# Side-chain requirements at a nanobody interface with a Leptospira hydrolase domain

A protein surface that mixes charged, polar and hydrophobic groups poses a problem of balance: a binder must cover the nonpolar parts without stripping water from polar groups that it cannot satisfy. The site examined here, on an L-2-amino-thiazoline-4-carboxylic acid hydrolase domain protein from Leptospira, presented such a mixture across helices and adjoining loops.

Target sequence: MNLTYWNTLKRSTIFNQDDIKKIKANYRSLKLQNKGRLVDIQSEYHLSWCCLIHATYNRCIEKGFSVERSLEITENSLFENMKPDNIGKYILNALNKSTDPFGYLVGTSKRQETNFFGSTFSFSTTVDDLNSYHLLVHNCFYNNYFREHQVPELMKIACKWDMISWSKGIIPEKHGITFSRPATLGLDNSDCKFNFERIPKK

Starting nanobody (VHH) sequence: EVQLVESGGGLVQPGGSLTLSCAASGFTISDAKLAWYRQAPGKKRELVAGIFQSGDTTYMDSVKGRFTISRDNAKNSVYLQMNSLRAEDTAVYYCAALKGGPLTVLYWGQGTLVTVSS

Predicted starting complex, target first:
Amino acid sequence: MNLTYWNTLKRSTIFNQDDIKKIKANYRSLKLQNKGRLVDIQSEYHLSWCCLIHATYNRCIEKGFSVERSLEITENSLFENMKPDNIGKYILNALNKSTDPFGYLVGTSKRQETNFFGSTFSFSTTVDDLNSYHLLVHNCFYNNYFREHQVPELMKIACKWDMISWSKGIIPEKHGITFSRPATLGLDNSDCKFNFERIPKK
Amino acid sequence: EVQLVESGGGLVQPGGSLTLSCAASGFTISDAKLAWYRQAPGKKRELVAGIFQSGDTTYMDSVKGRFTISRDNAKNSVYLQMNSLRAEDTAVYYCAALKGGPLTVLYWGQGTLVTVSS
């Protein structure tokens, strides 16, 4: 449970007290229903966010908003609490100070596989050398949850969060790095690709 | 620097009780998720119980009703009350903290041994 999330919803002009009560009830029910997905402390964190945005989205649909509008409202609720811009700012400051920005960024990515993602995600690399780091995500807790609950459209919010968090901190000409996400998560199971490239010097 | 230090492990007979404590230093637990893990010899480390910043808790099925996780933010500590202990509860118990920030950091304690044996 995230106490600031409920305050975010209360400040919204979209949800009244009855709406928030219903969202909380759905959240608690979804968490109980999905306790079997928990295997580590990270999956507890991931499940909480999945259930928060799922319950918020459900209430938007019940109130008669379009899918597009419901996604927008749900995204705004999440981003006010998991602020991807703050991560981007942190990365920007770190890259500006680093003598090897590419090495720093790849090292950070590898550490977050354990620290943030945990064992409900699986990773492999297709390239991992001095100039290129191509990460493939095979299983994703969020994708598995949303597809099994028949709300795969919510994966767009998680993907956007990742893109903003990483891309905002990189100035390619200054840091000598390009970042891209060439894989489309919406096509199939956890086909998510993160590509980091060192820009060649002339 | 940051430390998690477990205490309270030991030898106990089946049906007995133990309280494990985990004292945190170098960070404030009030904004962290806390958990107890355990690892028996030859087994993978497994999540036993977790407690959110909100106080919400989770438990593995085999310990529900017997174990209670709690936090005391004023003492910067997390606890595991273990009742009705069984031989299969024998393991090294680890305290863990997942701290948010710009980037997520996972901290581990050194572990404390719990042996349940007649």
């Amino acid at each position: 449970m995230n106490l600031t999330y409920w305050n975010t919803l209360k400040r919204s002009t979209i949800f009244n007290q009855d709406d928030i009560k219903k969202i909380k009830a759905n959240y608690r029910s979804l968490k109980l229903q999905n306790k079997g997905r928990l295997v580590d402390i990270q999956s507890e964190y991931h499940l909480s966010w999945c259930c928060l945005i799922h319950a918020t989205y459900n209430r938007c649909i019940e109130k008669g908003f379009s899918v597009e509008r419901s996604l927008e409202i749900t995204e705004n609720s999440l981003f006010e609490n998991m602020k991807p811009d703050n991560i981007g700012k942190y990365i920007l400051n770190a890259l500006n100070k680093s003598t090897d920005p590419f090495g720093y960024l790849v090292g950070t990515s590898k550490r977050q596989e354990t620290n943030f993602f945990g064992s409900t995600f699986s990773f492999s690399t297709t390239v991992d050398d001095l100039n290129s780091y191509h990460l493939l995500v095979h299983n994703c807790f969020y994708n598995n949850y949303f597809r099994e609950h028949q709300v795969p459209e919510l994966m767009k919010i998680a993907c956007k969060w990742d893109m903003i968090s990483w891309s905002k901190g990189i100035i390619p000409e200054k840091h000598g790095i390009t970042f891209s996400r060439p894989a489309t998560l919406g096509l199939d199971n956890s086909d998510c690709k993160f590509n980091f490239e060192r820009i060649p010097k002339k | 620097e940051v430390q998690l230090v477990e205490s309270g492990g030991g030898l106990v007979q089946p049906g007995g009780s133990l309280t494990l404590s985990c004292a945190a230093s170098g960070f404030t637990i009030s904004d962290a998720k806390l958990a107890w893990y355990r690892q028996a010899p030859g087994k993978k480390r497994e999540l036993v119980a977790g407690i959110f910043q909100s106080g919400d808790t989770t438990y593995m099925d085999s310990v529900k009703g017997r174990f209670t996780i709690s936090r005391d933010n004023a003492k910067n500590s997390v606890y595991l009350q273990m009742n009705s202990l069984r031989a299969e509860d024998t393991a090294v118990y680890y305290c863990a903290a997942l701290k948010g920030g710009p980037l997520t950091v996972l901290y581990w304690g050194q572990g404390t041994l719990v042996t349940v044996s007649s």

All structures and binding outcomes were computed rather than measured. Residues were numbered sequentially along each chain, not by an antibody scheme. Each candidate was made from the current lead, the best design up to that point, and compared with it.

## CDR1 and CDR2 around target Glu44

Computed against the starting design, Thr58Tyr was positive for binding and was carried forward. Threonine at this CDR2 position had only grazed target Leu38 and Glu44, whereas tyrosine rested against Leu38. The ring probably supplied the reach and nonpolar surface needed to cover that leucine.

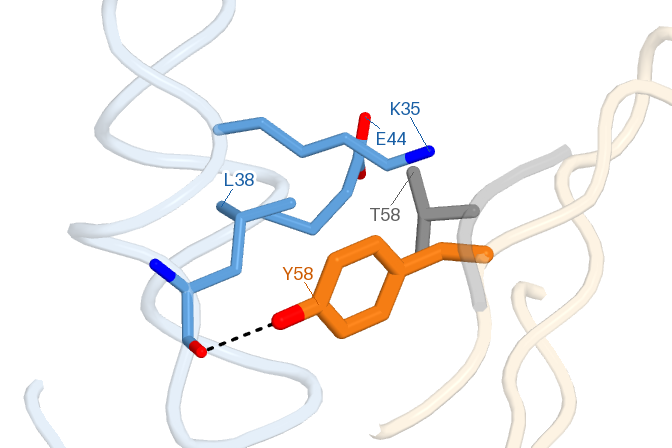
Thr58Tyr near target Lys35, Leu38 and Glu44, with the old side chain in gray, the new one in orange and target residues in blue. These views use one predicted model apiece and draw its polar contacts as dashes; the description keeps to bonds found in a majority of the models.

For predicted binding, Lys33Asn in CDR1 was beneficial, and it joined the current lead. Lysine had lain against target Ile41 and Tyr45 and formed a salt bridge with Glu44. Asparagine kept the Ile41 contact and hydrogen-bonded to Glu44, while binder Asp56 gained a salt bridge to target Lys31. A short amide may have been less costly to immobilize than a long, flexible cation.

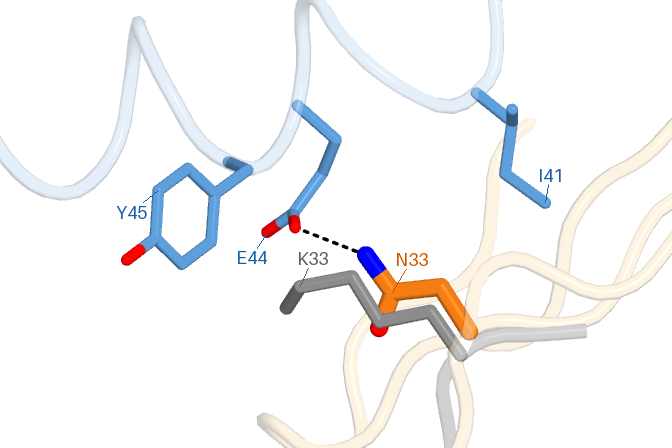
Lys33Asn with target Ile41, Glu44 and Tyr45.

Put simply, Phe52Ile was predicted to make the nanobody stick far less tightly. The CDR2 phenylalanine had leaned on target Glu44, but isoleucine met Tyr45 and Ser48 in a different binding orientation. A branched hydrocarbon was apparently a poor substitute beside the glutamate.

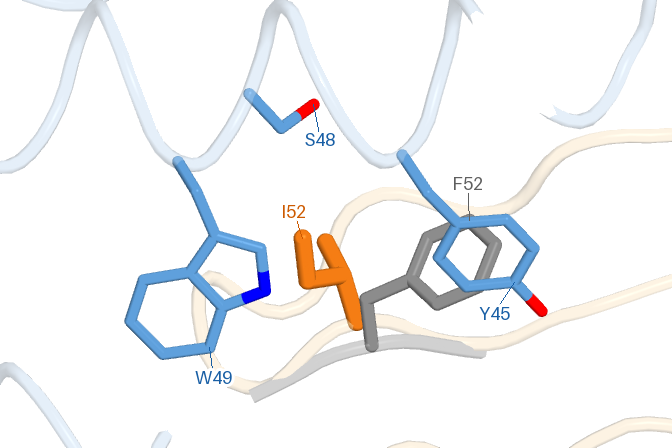
Phe52Ile with target Tyr45, Ser48 and Trp49, the old binder superimposed on the new pose.

## CDR3 and the surroundings of target Ile41

The modelled affinity of Leu98Ile/Pro102Asn appeared far lower than that of the current lead. In CDR3, Leu98 had contacted target Ile41 and Gln42, and Pro102 had met target Tyr90. The candidate could not be placed reliably on the target, and this comparison could not apportion blame between the mutations.

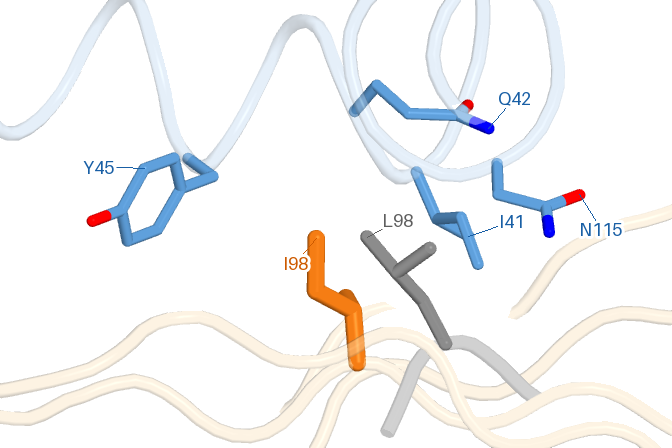
Leu98Ile with target Ile41, Gln42, Tyr45 and Asn115.

For the Ala35Asn candidate, predicted affinity declined sharply. The CDR1 alanine had set its methyl group against target Ile41; asparagine found no lasting partner, and the nanobody bound differently. A larger, polar group probably did not fit this close hydrophobic contact.

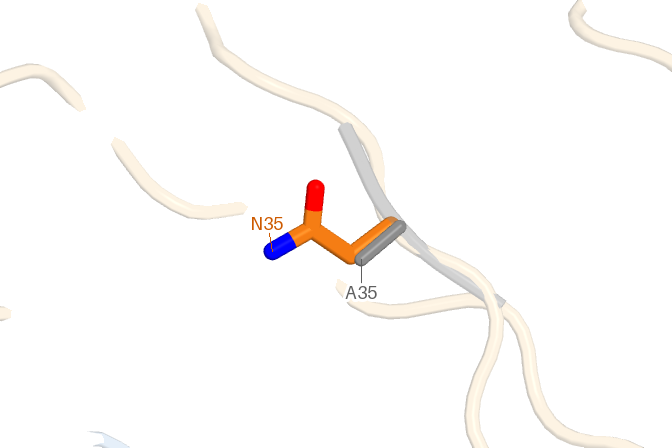
Ala35Asn, the old binder superimposed on the new pose, with no target residue near enough to draw.

Ala97Leu/Val105Ile left the nanobody a weaker binder in the prediction. These CDR3 residues had only brushed target Ile41 and Asn115, respectively. In an altered orientation, Leu97 lay against target Tyr90 and Ile105 against target Ile91. Added bulk may have displaced the loop, although neither mutation was tested alone.

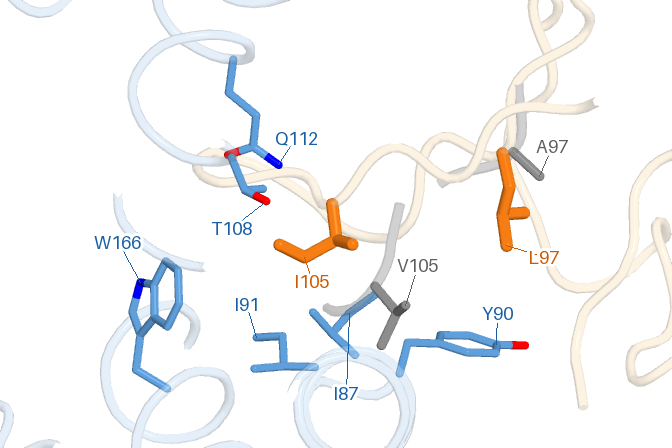
Ala97Leu/Val105Ile with target Ile87, Tyr90, Ile91, Thr108, Gln112 and Trp166, the old binder superimposed on the new pose.

Computed against the current lead, Lys99Glu in CDR3 was strongly negative for binding. Lysine had made no persistent contact with the target, and the charge-reversed candidate yielded no trustworthy complex. Direct contacts did not explain the loss.

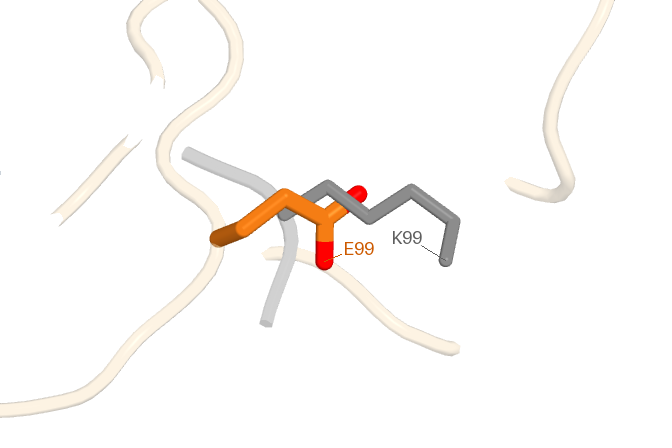
Lys99Glu superimposed on the earlier design's pose, with no target residue near enough to draw.

## Binder positions facing target Glu44

For modelled binding, Asn33Asp was very harmful. The CDR1 asparagine had touched target Ile41 and hydrogen-bonded to Glu44, whereas aspartate, in a rearranged complex, contacted and hydrogen-bonded to Tyr45. The two side chains are nearly the same size, but a carboxylate cannot donate a hydrogen bond and would repel Glu44, which made charge the likely cause.

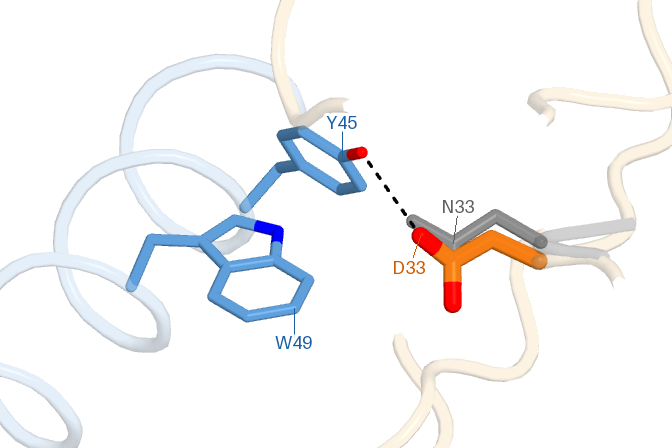
Asn33Asp with target Tyr45 and Trp49, the old binder superimposed on the new pose.

In plain terms, Phe52Thr was predicted to make the nanobody stick more tightly, and it was retained. Threonine preserved the CDR2 contact with target Glu44, which binder Tyr58 now also reached, although the salt bridge from binder Asp56 to target Lys31 disappeared. Because the unfavorable isoleucine is also β-branched, threonine's advantage probably lay in its smaller size or its hydroxyl, a better neighbor for a carboxylate.

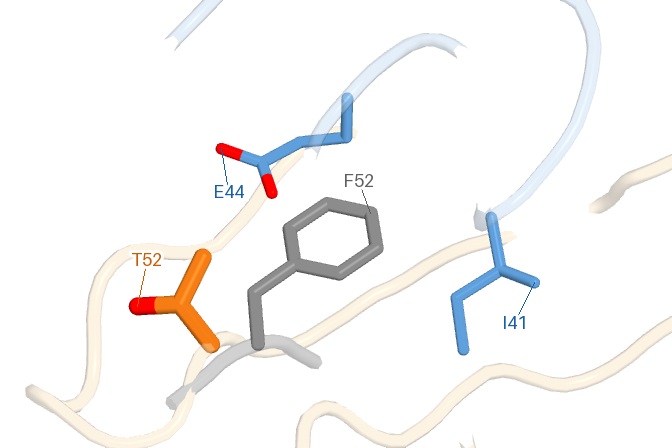
Phe52Thr with target Ile41 and Glu44.

## CDR3 along target Tyr45, Tyr90 and Asn115

The computed affinity of Gly100Leu seemed far lower than that of the current lead. Glycine had no stable contact with the target, and the leucine candidate had no well-defined binding mode. The contacts offered no explanation, though replacing glycine can restrict the shapes a loop adopts.

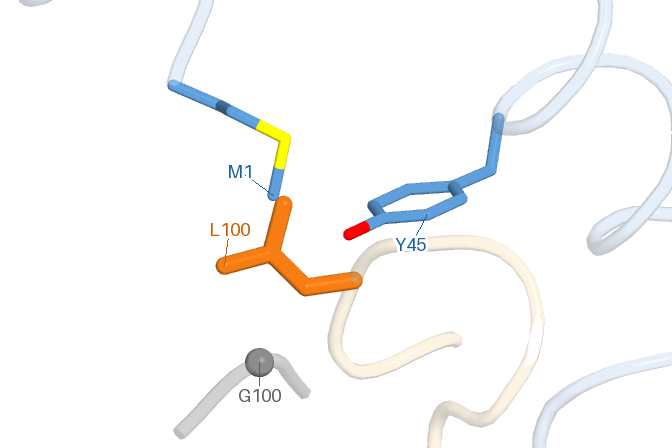
Gly100Leu superimposed on the earlier design's pose, with target Met1 and Tyr45.

For Leu98Ile alone, predicted affinity declined steeply. Leucine had nestled among target Ile41, Gln42 and Tyr45, yet its isomer gave no credible complex. Branching next to the backbone probably disturbed the fit or the loop's shape. This mutation could also have sufficed for the earlier loss with Leu98Ile/Pro102Asn.

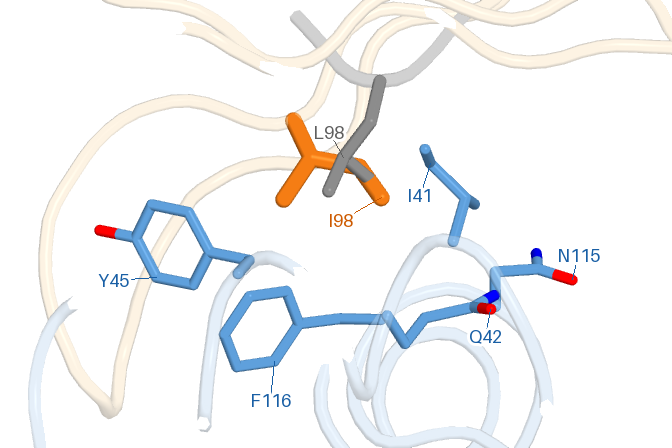
Leu98Ile with target Ile41, Gln42, Tyr45, Asn115 and Phe116.

Gly100Leu/Val105Asp left the nanobody a stronger predicted binder and became the current lead. Unlike glycine, Leu100 reached the ring of target Tyr45, while Asp105, like valine, only skimmed target Asn115. Binder Leu103 gained contact with target Thr108, and binder Thr104 a backbone hydrogen bond to target Gln112, but binder Asn33 lost its hydrogen bond to target Glu44.

Gly100Leu alone had fared very badly in the same background, so its outcome depended on position 105. Replacing the β-branched, nonpolar valine may have let CDR3 settle into a shape that accommodated leucine. Val105Asp was not examined by itself, so leucine's own contribution remained uncertain.

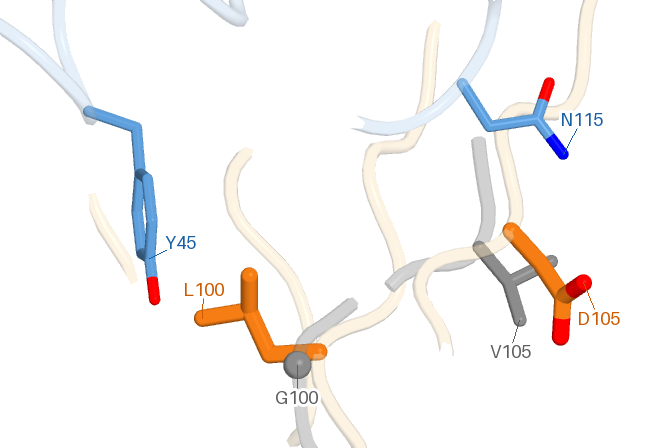
Gly100Leu/Val105Asp with target Tyr45 and Asn115.

Computed against the current lead, Pro102Val/Leu106Ala was flat for binding and was not kept. Valine retained proline's contact with target Tyr90 and added Ile87, and alanine met target Asn115 as leucine had. Binder Leu98 gained contact with target Tyr45, and binder Asp105 formed a salt bridge to target Arg111 and a hydrogen bond to Asn115, while binder Leu103 lost target Thr108. Gains and losses may have cancelled, since the extra contacts brought no predicted advantage.

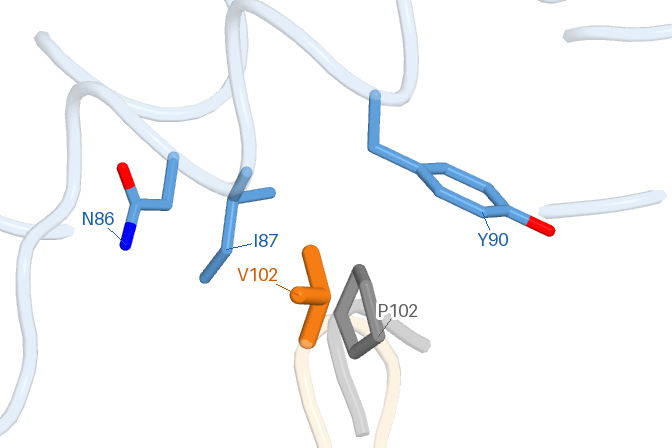
Pro102Val with target Asn86, Ile87 and Tyr90.

## Contacts at target Ile41, Leu38 and Asn115

For predicted binding, Leu98Gln in CDR3 was inconsequential, and leucine stayed. Glutamine maintained the contact with target Ile41 but gave up Gln42. Like leucine, and unlike isoleucine, it is unbranched at the β-carbon, which suggested that shape mattered more here than hydrophobicity.

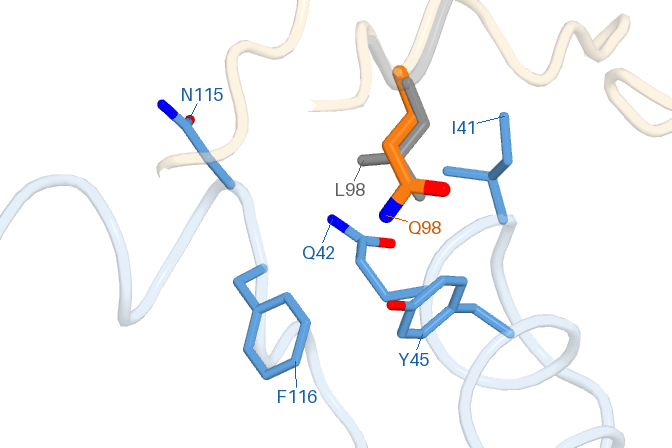
Leu98Gln with target Ile41, Gln42, Tyr45, Asn115 and Phe116.

Put simply, Tyr58Phe was predicted to make the nanobody stick about as tightly as before, so tyrosine remained. Either CDR2 ring lay against target Leu38 and Glu44, implying that the hydroxyl contributed little.

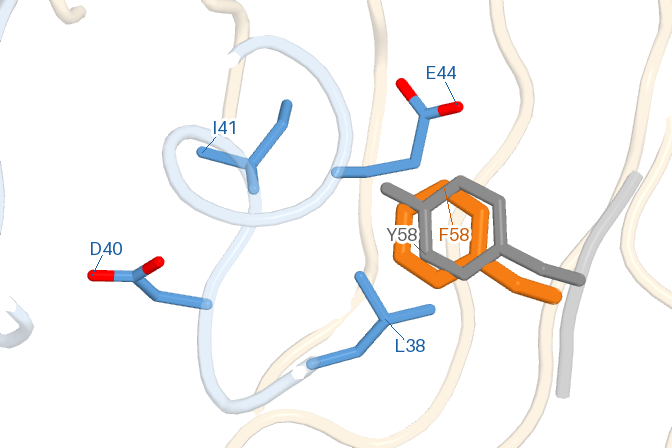
Tyr58Phe with target Leu38, Asp40, Ile41 and Glu44.

The modelled affinity of Asp105Ser appeared about the same as that of the current lead, which was kept. Both CDR3 residues made only glancing contact with target Asn115. The negative charge therefore seemed dispensable, consistent with the earlier benefit arising from the exchange of valine for a small polar residue.

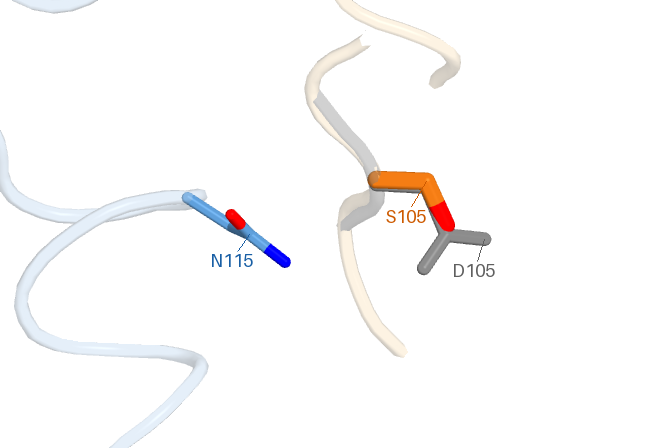
Asp105Ser with target Asn115.

## The interface as a whole

The best design carried Lys33Asn/Phe52Thr/Thr58Tyr/Gly100Leu/Val105Asp. It was predicted to bind far better than the starting nanobody, and its interface was modelled with confidence.

Its sequence was: EVQLVESGGGLVQPGGSLTLSCAASGFTISDANLAWYRQAPGKKRELVAGITQSGDTYYMDSVKGRFTISRDNAKNSVYLQMNSLRAEDTAVYYCAALKLGPLTDLYWGQGTLVTVSS

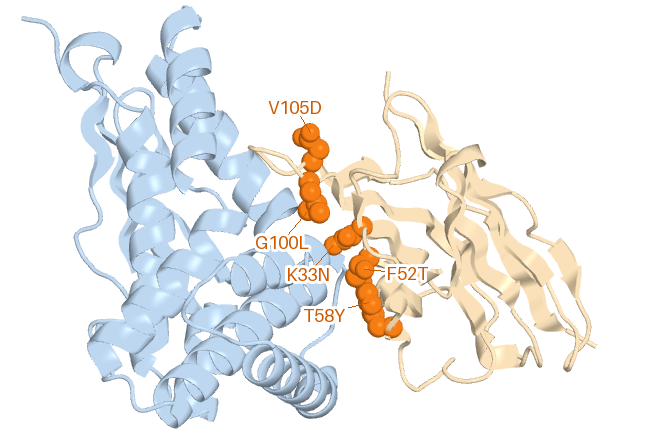
The whole final complex, with the target in pale blue, the binder in pale orange and side chains that differ from the start as orange spheres.

The predictions favored a binder that engaged two patches. At the first, binder Asn33, Ala35 and Leu98 surrounded target Ile41, framework Tyr37 and Leu47 held the loop at target Asp40, and binder Asp61 paired with target Lys35. The preferred side chains were a neutral amide at binder position 33, alanine at 35, a small polar residue at 52, an aromatic ring at 58, and leucine or glutamine at 98. Nearby, leucine at 100 covered target Tyr45, but was favored only with aspartate or serine at 105.

At the second patch, CDR3 residues 102 to 104 and 106 spanned target Tyr90, Thr108, Gln112, Asn115 and Phe116, combining largely nonpolar side chains with backbone hydrogen bonds at binder Thr104. Valine at 102 and alanine at 106 were tolerated together.

The predictions disfavored acidic residues at binder positions 33 and 99, isoleucine at 52 or 98, asparagine at 35, and joint enlargement of 97 and 105.